Substitutions in a minibinder against a FeoA-like protein

The starting design was a 69-residue minibinder that rested its second and fourth helices against strands and loops of its target, a ferrous iron transporter FeoA-like domain-containing protein from Sutterellaceae. Structures and outcomes alike were computed, with each effect judged from the predicted interface and nothing measured in a laboratory.

Target sequence, possibly a single domain: MIMKKTMSRIHPLTESDLMTNVTVVRMKLDVSEQEKLSQLGLHQGGTIRVLQRALNEPLLLAIGDARIGVNYETAQKIFVY

Starting design: QLMRELTSLYRKYRHRLRSDEPATLLWREFRAIARKYPDVLLEMAKGGETARDVLVRIANAFLAEAARQ

Modelled complex:
């Protein structure tokens, strides 16, 4: 029986499986916040993975060799597949 | 004191922060330390930041420094 690999669907980053590479589709954030994230390496089209998350707690992300924290509310507005 | 504890913890892990597991452990310990000092985090807040915003900003400064090494 093939256990799940959940079909790739666009979803908020807060719902991604841990340790799983996903691609950023869009960010429903204002320009200033998107620029701050871009300076940390988080871009539309980029590949990232979630290392740790918990409800309403900031997420830890891996982006290449970099590790960054992102608040839960911000991550809810980042859409990935 | 918050910054002393965060700095000491960062130095313990700093050469390993390009690996997922050590970075995850540091992250969890940062948050545990921050829970001891909510008033200090709020004193450091700028422009309507929450304590969590401040912690993320501080943590990202450490993580960025580690990535440059």
């Amino acid at each position: 029986m093939i256990m799940k690999k959940t079909m790739s669907r666009i979803h908020p980053l807060t719902e991604s499986d841990l340790m799983t590479n996903v691609t950023v589709v869009r960010m429903k954030l204002d320009v200033s916040e998107q620029e701050k994230l871009s300076q940390l390496g988080l871009h539309q089209g980029g590949t990232i993975r979630v290392l740790q998350r918990a409800l309403n707690e900031p997420l830890l992300l891996a982006i290449g060799d970099a590790r960054i924290g992102v608040n839960y509310e911000t991550a809810q507005k980042i859409f990935v597949y | 004191q918050l910054m002393r504890e965060l700095t000491s913890l960062y130095r313990k892990y700093r050469h390993r922060l390009r690996s997922d597991e050590p970075a995850t452990l540091l992250w969890r310990e940062f948050r545990a330390i921050a829970r001891k000092y909510p008033d200090v985090l709020l004193e450091m807040a700028k422009g309507g930041e929450t304590a969590r915003d401040v912690l993320v900003r501080i943590a990202n400064a450490f993580l960025a420094e580690a990535a440059r090494q």

On binder helix 2, W27 lay across target Q52, P58, L59, L60 and G69, while D20 formed salt bridges with target R49 and R67, and R31 with target E57. From the preceding loop, R18 reached target D65 and R67. On helix 4, R52, V56, N60 and L63 lined the target surface around P58 and R67 to G69, and D53 hydrogen-bonded to target N71. Each variant was made from and compared with the working design, meaning the best so far, and all substitutions were in the binder.

W27L lowered computed binding. Of the broad patch under the tryptophan, leucine reached only target L60, and binder R52 also came away from target P58. A small branched side chain probably could not cover this surface as the flat indole ring did.

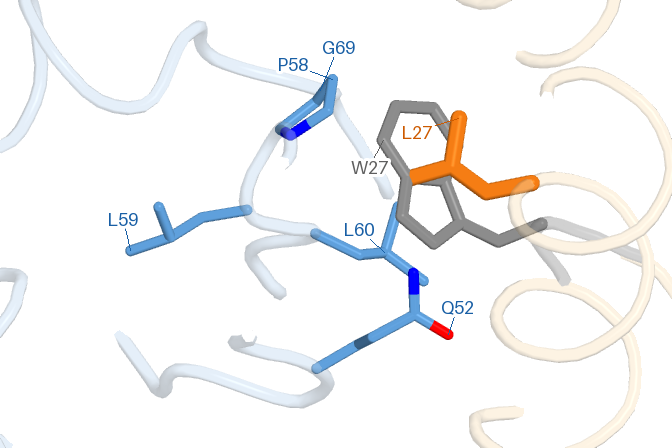
W27L beside target Q52, P58 and L60, with the old side chain gray, the new one orange and target residues blue. Only one of the repeated predictions is pictured each time, with dashes for its possible hydrogen bonds; the discussion ignores those that don't recur across predictions.

With N60S, the design was far less likely to bind, by the model. The asparagine had rested against target I68 and hydrogen-bonded to the backbone of target G69, whereas the variant could not be placed reliably. Serine may have been too short to reach that backbone.

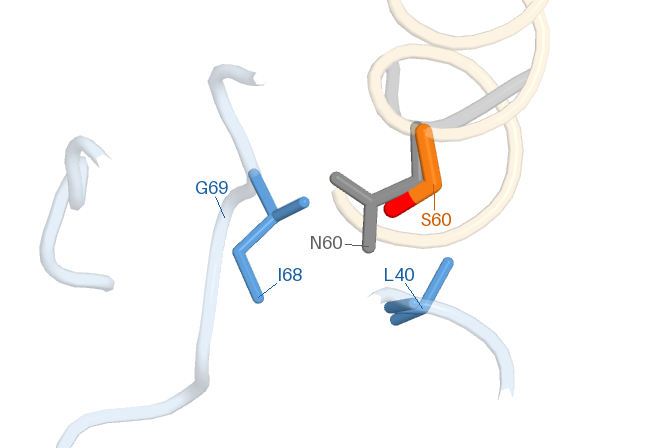
N60S laid onto the earlier design's pose, with target L40, I68 and G69.

R28S came out behind in the prediction. Arginine on helix 2 had leaned on target Q52, but serine made no lasting contact. Binder R18, A23 and W27 also lost some packing, which a new hydrogen bond from W27 to the target P58 backbone apparently did not offset.

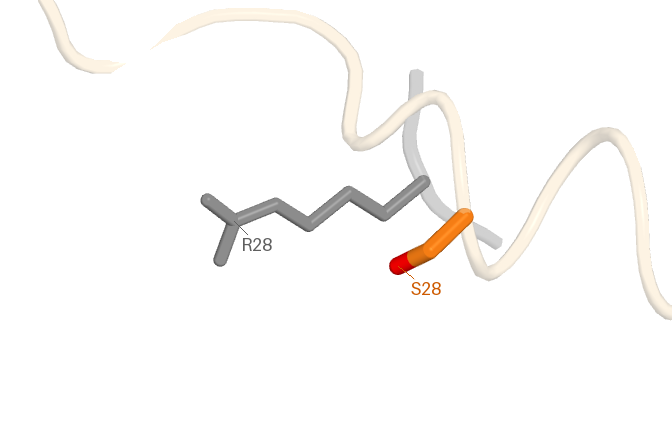
R28S, with the old binder laid onto the new pose.

L63F raised predicted affinity greatly and entered the working design. Leucine on helix 4 had touched target R67 and I68; phenylalanine lay against target L60 and R67, and the backbone of binder L17 gained a hydrogen bond to that arginine. The larger ring plausibly bridged the leucine and the arginine's hydrocarbon stem on the target surface.

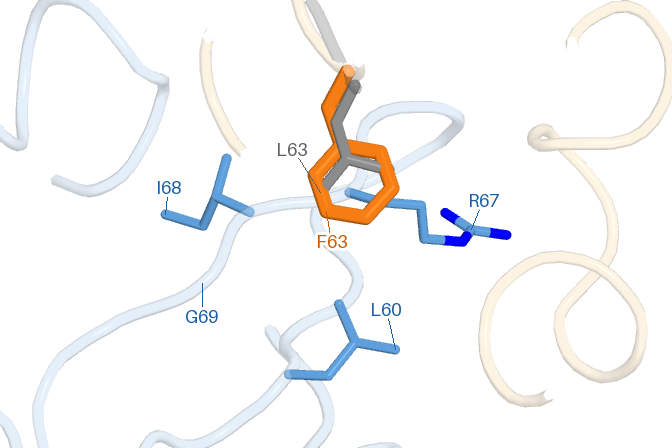
L63F with target L60, R67, I68 and G69.

L17F/R18A sent computed binding sharply down. Both loop residues had made backbone hydrogen bonds to target R67, and R18 had also touched target D65, but neither replacement held a contact. Since backbone bonds were lost, the loop may have shifted, though neither substitution was tested alone.

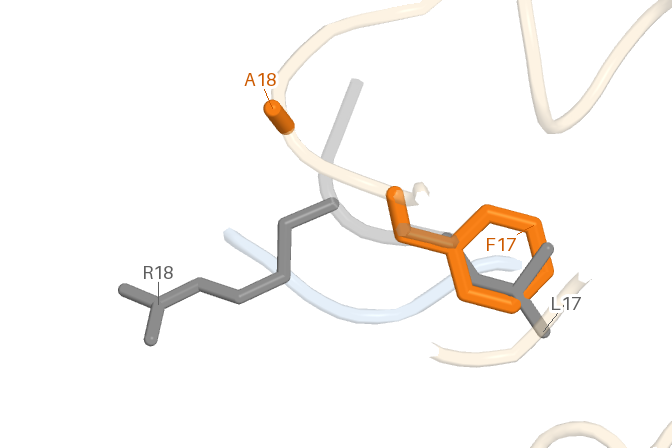
L17F/R18A, with the old binder laid onto the new pose.

For S19A/D53L, predicted affinity was much lower. Binder S19 had only grazed target R67, while D53 had hydrogen-bonded to target N71, which a leucine side chain cannot do. No dependable complex emerged, so the cause remained uncertain.

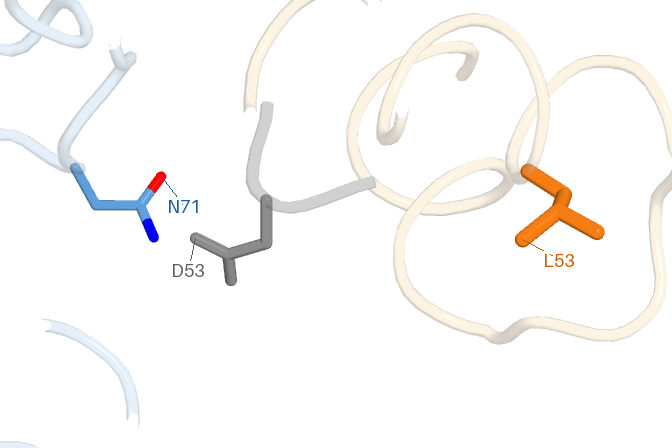
D53L laid onto the earlier design's pose, with target N71.

A23Y/N60K fell far behind in the prediction and had no well-defined position on the target. Binder A23 had sat against target R67, where tyrosine may have been too bulky, and lysine removed the amide that bonded to the target G69 backbone. Either change could have been responsible.

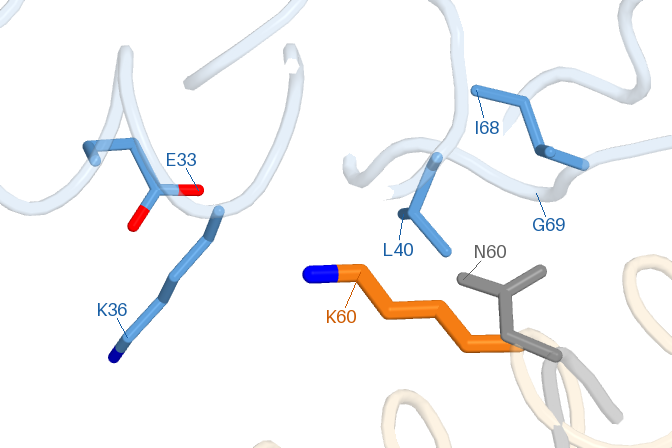
N60K laid onto the earlier design's pose, with target E33, K36, L40, I68 and G69.

T24Y made the design less likely to bind, by the model. Threonine on helix 2 had skimmed target L51, Q52 and L60. Tyrosine settled against Q52, but the bond from binder L17 to target R67 disappeared, suggesting that added bulk here disturbed the nearby loop.

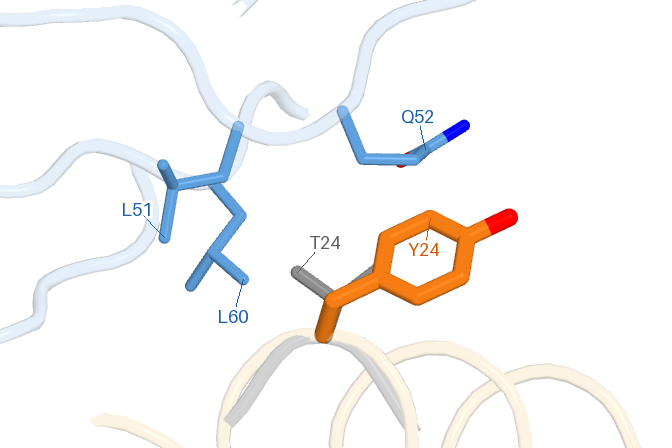
T24Y with target L51, Q52 and L60.

After W27M/F63Y, computed binding dropped steeply, and the binder's placement became uncertain. Methionine took away the wide ring over target P58 to L60, while tyrosine added a hydroxyl to the ring beside target L60 and R67. Lost packing or a poorly accommodated polar group could have explained the drop.

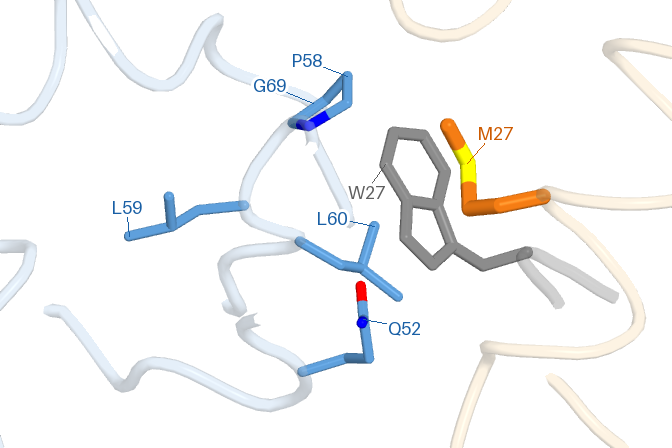
W27M with target Q52, P58, L59, L60 and G69.

S19E/R52W came out ahead in the prediction, and both substitutions were carried forward. Glutamate, like serine, only brushed target R67. Tryptophan gave up the arginine's salt bridge to target E57 and lay against E57 and P58, while binder R35 formed its own bridge to E57. Binder W27 also gained a hydrogen bond to the target P58 backbone, and V56 met target N71. Aromatic rings often pack well against proline, but the pair's effects were not separated.

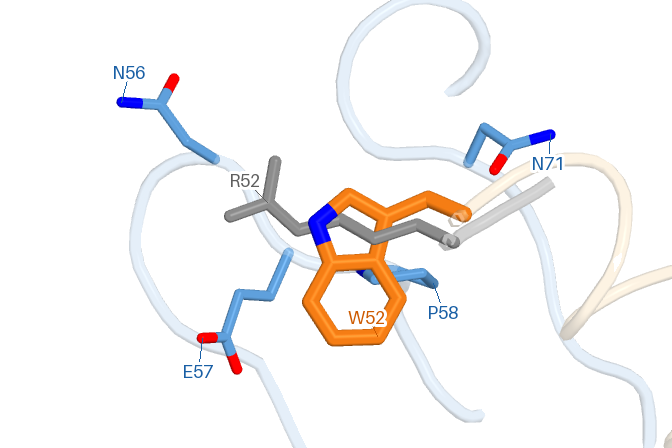
R52W with target N56, E57, P58 and N71.

R28K left predicted affinity about the same and was not adopted. Lysine leaned on target Q52 as arginine had. Taken with the serine result, this suggested that a long, positively charged side chain sufficed here.

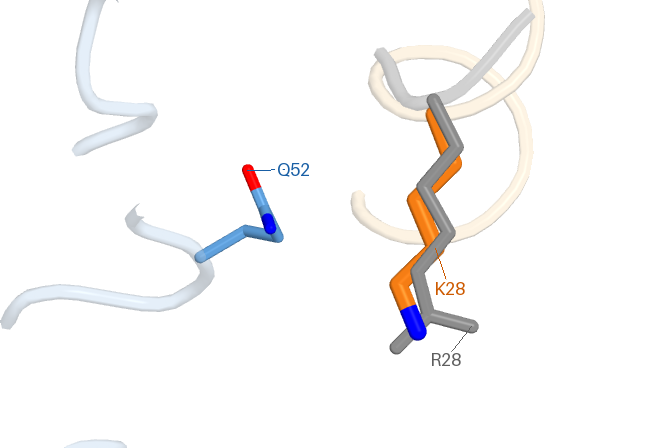
R28K with target Q52.

The A23D/W52H variant was much less likely to bind, by the model, and yielded no trustworthy arrangement. Histidine offered less surface than tryptophan to target E57 and P58. Aspartate might have paired with target R67, but it also put a charge close to binder D20, at a site where alanine had fitted.

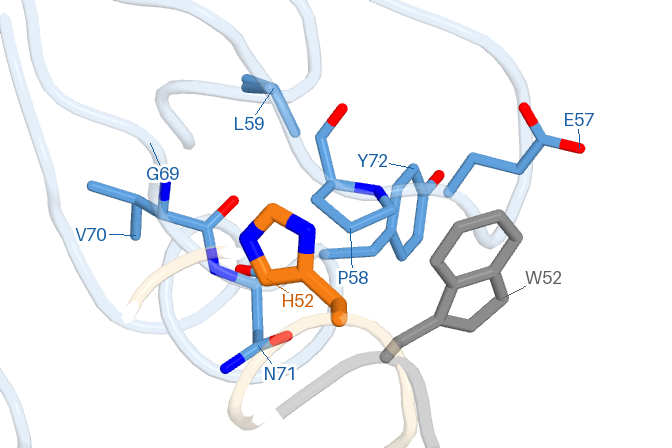
W52H laid onto the earlier design's pose, with target residues including E57, P58 and N71.

W27L/F63I gave far lower predicted affinity. Leucine kept only target L60 from the tryptophan's patch, and isoleucine kept only target R67, where phenylalanine had by now covered target L60, R67 and I68. Hydrophobic character without the rings' breadth seemed insufficient.

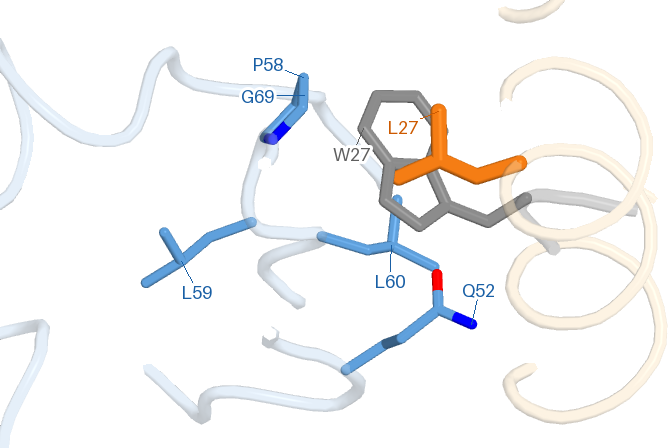
W27L with target Q52, P58, L59, L60 and G69.

F63V cut computed binding heavily. Valine lost target L60 and I68 and scarcely reached R67, while binder W27 lost its hold on target Q52 and L59 and its backbone bond to P58. This single substitution suggested that the phenylalanine also helped seat the other helix.

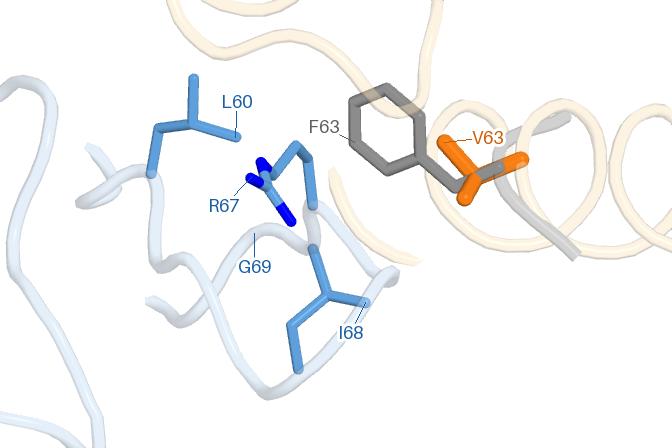
F63V with target L60, R67, I68 and G69.

D53R finished roughly level in the prediction, so aspartate stayed. Its hydrogen bond to target N71 gave way to packing against the same residue. Neither that bond nor the negative charge appeared essential, so losing them was unlikely to be the whole explanation for S19A/D53L.

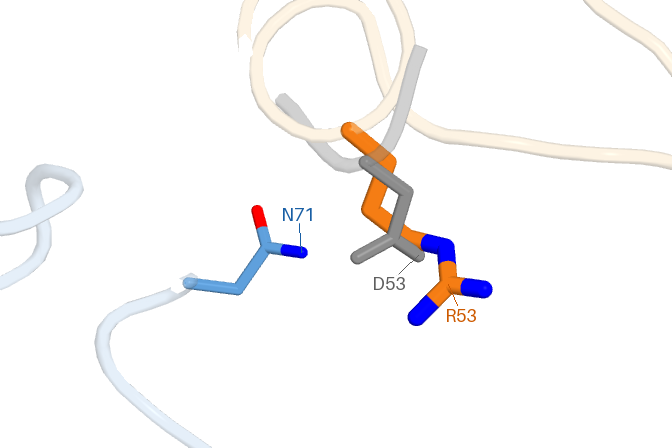
D53R with target N71.

With L17M/F63V, predicted affinity was much lower. Methionine lost the backbone bond to target R67, valine lost the ring's packing, and both merely grazed that arginine. Binder W27 also loosened from target Q52 and P58. F63V alone had already been very costly, leaving the methionine's share unclear.

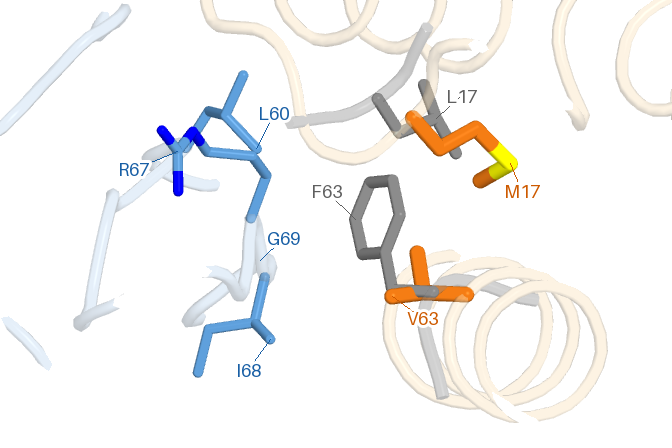
L17M/F63V with target L60, R67, I68 and G69.

R31L/V40D increased computed binding and became part of the working design. Arginine had touched target Q52 and formed a salt bridge with E57; leucine instead met target P58, a suitable nonpolar partner. Position 40, on helix 3, had no stable target contact before or after. Binder R28 gained a hydrogen bond to target Q52, and W52 one to the target N56 backbone. Meanwhile, binder T24 left target Q52, W52 left target E57, and W27 lost its bond to target P58. The contacts pointed toward the leucine, but an indirect effect of V40D could not be excluded.

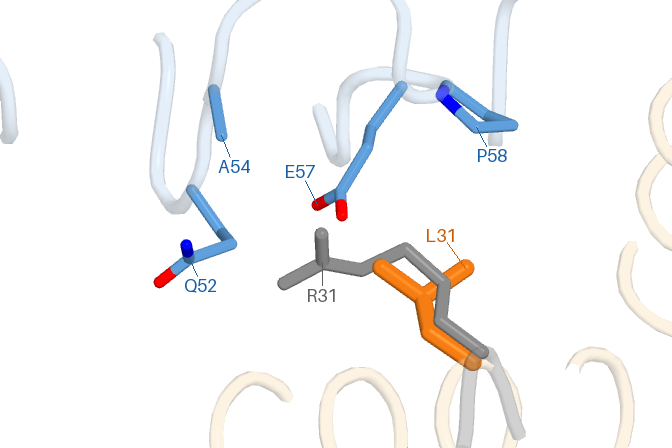
R31L with target Q52, A54, E57 and P58.

E19H was about as likely to bind as the working design, by the model, and glutamate was retained. Both side chains stayed at the fringe of target R67, consistent with a loop position that contributed little directly.

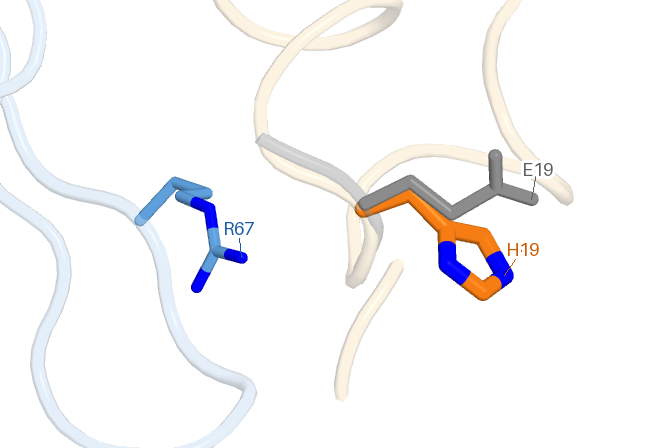
E19H with target R67.

N60Q/F63Q ended far behind in the prediction, with no reliable fit to the target. Binder N60 had nestled against target L40 and I68 while bonding to the G69 backbone, and glutamine's extra carbon may have misplaced the amide. At position 63, a polar chain replaced the ring over target L60, R67 and I68. Their separate costs were unknown.

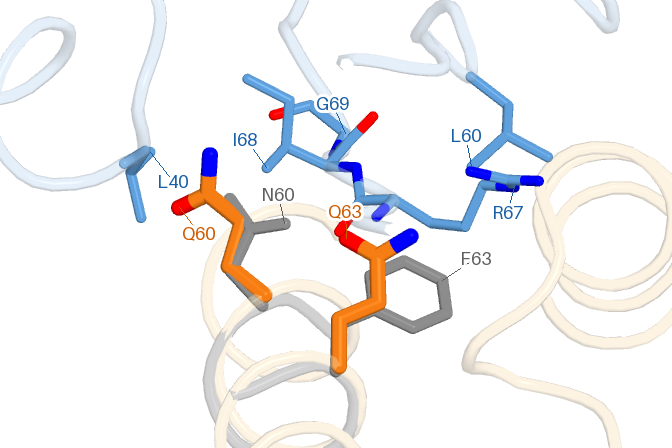
N60Q/F63Q laid onto the earlier design's pose, with target L40, L60, R67, I68 and G69.

The best design overall carried S19E/R31L/V40D/R52W/L63F. Its predicted affinity was far higher than that of the starting design, and its interface was modelled with confidence.

Final design: QLMRELTSLYRKYRHRLREDEPATLLWREFLAIARKYPDDLLEMAKGGETAWDVLVRIANAFFAEAARQ

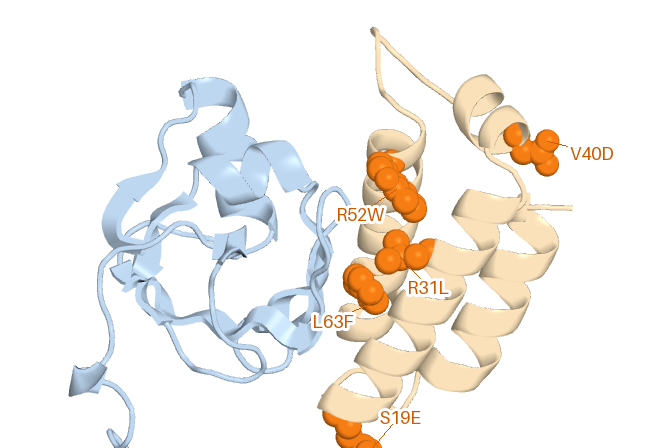
The final complex, with the target pale blue, the binder pale orange and side chains that differ from the start as orange spheres.

Against this target, the predictions favored a binder with broad aromatic rings at positions 27 and 63 and a short amide at 60. Tryptophan 27 covered the patch around target P58 to L60, phenylalanine 63 spanned target L60, R67 and I68, and asparagine 60 bonded to the target G69 backbone. Single substitutions supported each of these, as well as a long basic side chain at binder position 28 beside target Q52. Leucine 31 and tryptophan 52 surrounded target P58 with nonpolar surface, although each arrived with a second substitution. Binder D20 and R35 supplied salt bridges to target R49 and R67 and to E57, respectively, but were never varied.

The predictions tolerated histidine at binder position 19 and arginine at 53. They disfavored smaller aliphatic side chains at 27 and 63, serine at 28 or 60, and tyrosine at 24. On the less direct evidence of paired substitutions, they also favored keeping alanine at 23 and leaving the binder's L17 and R18 in place against target R67.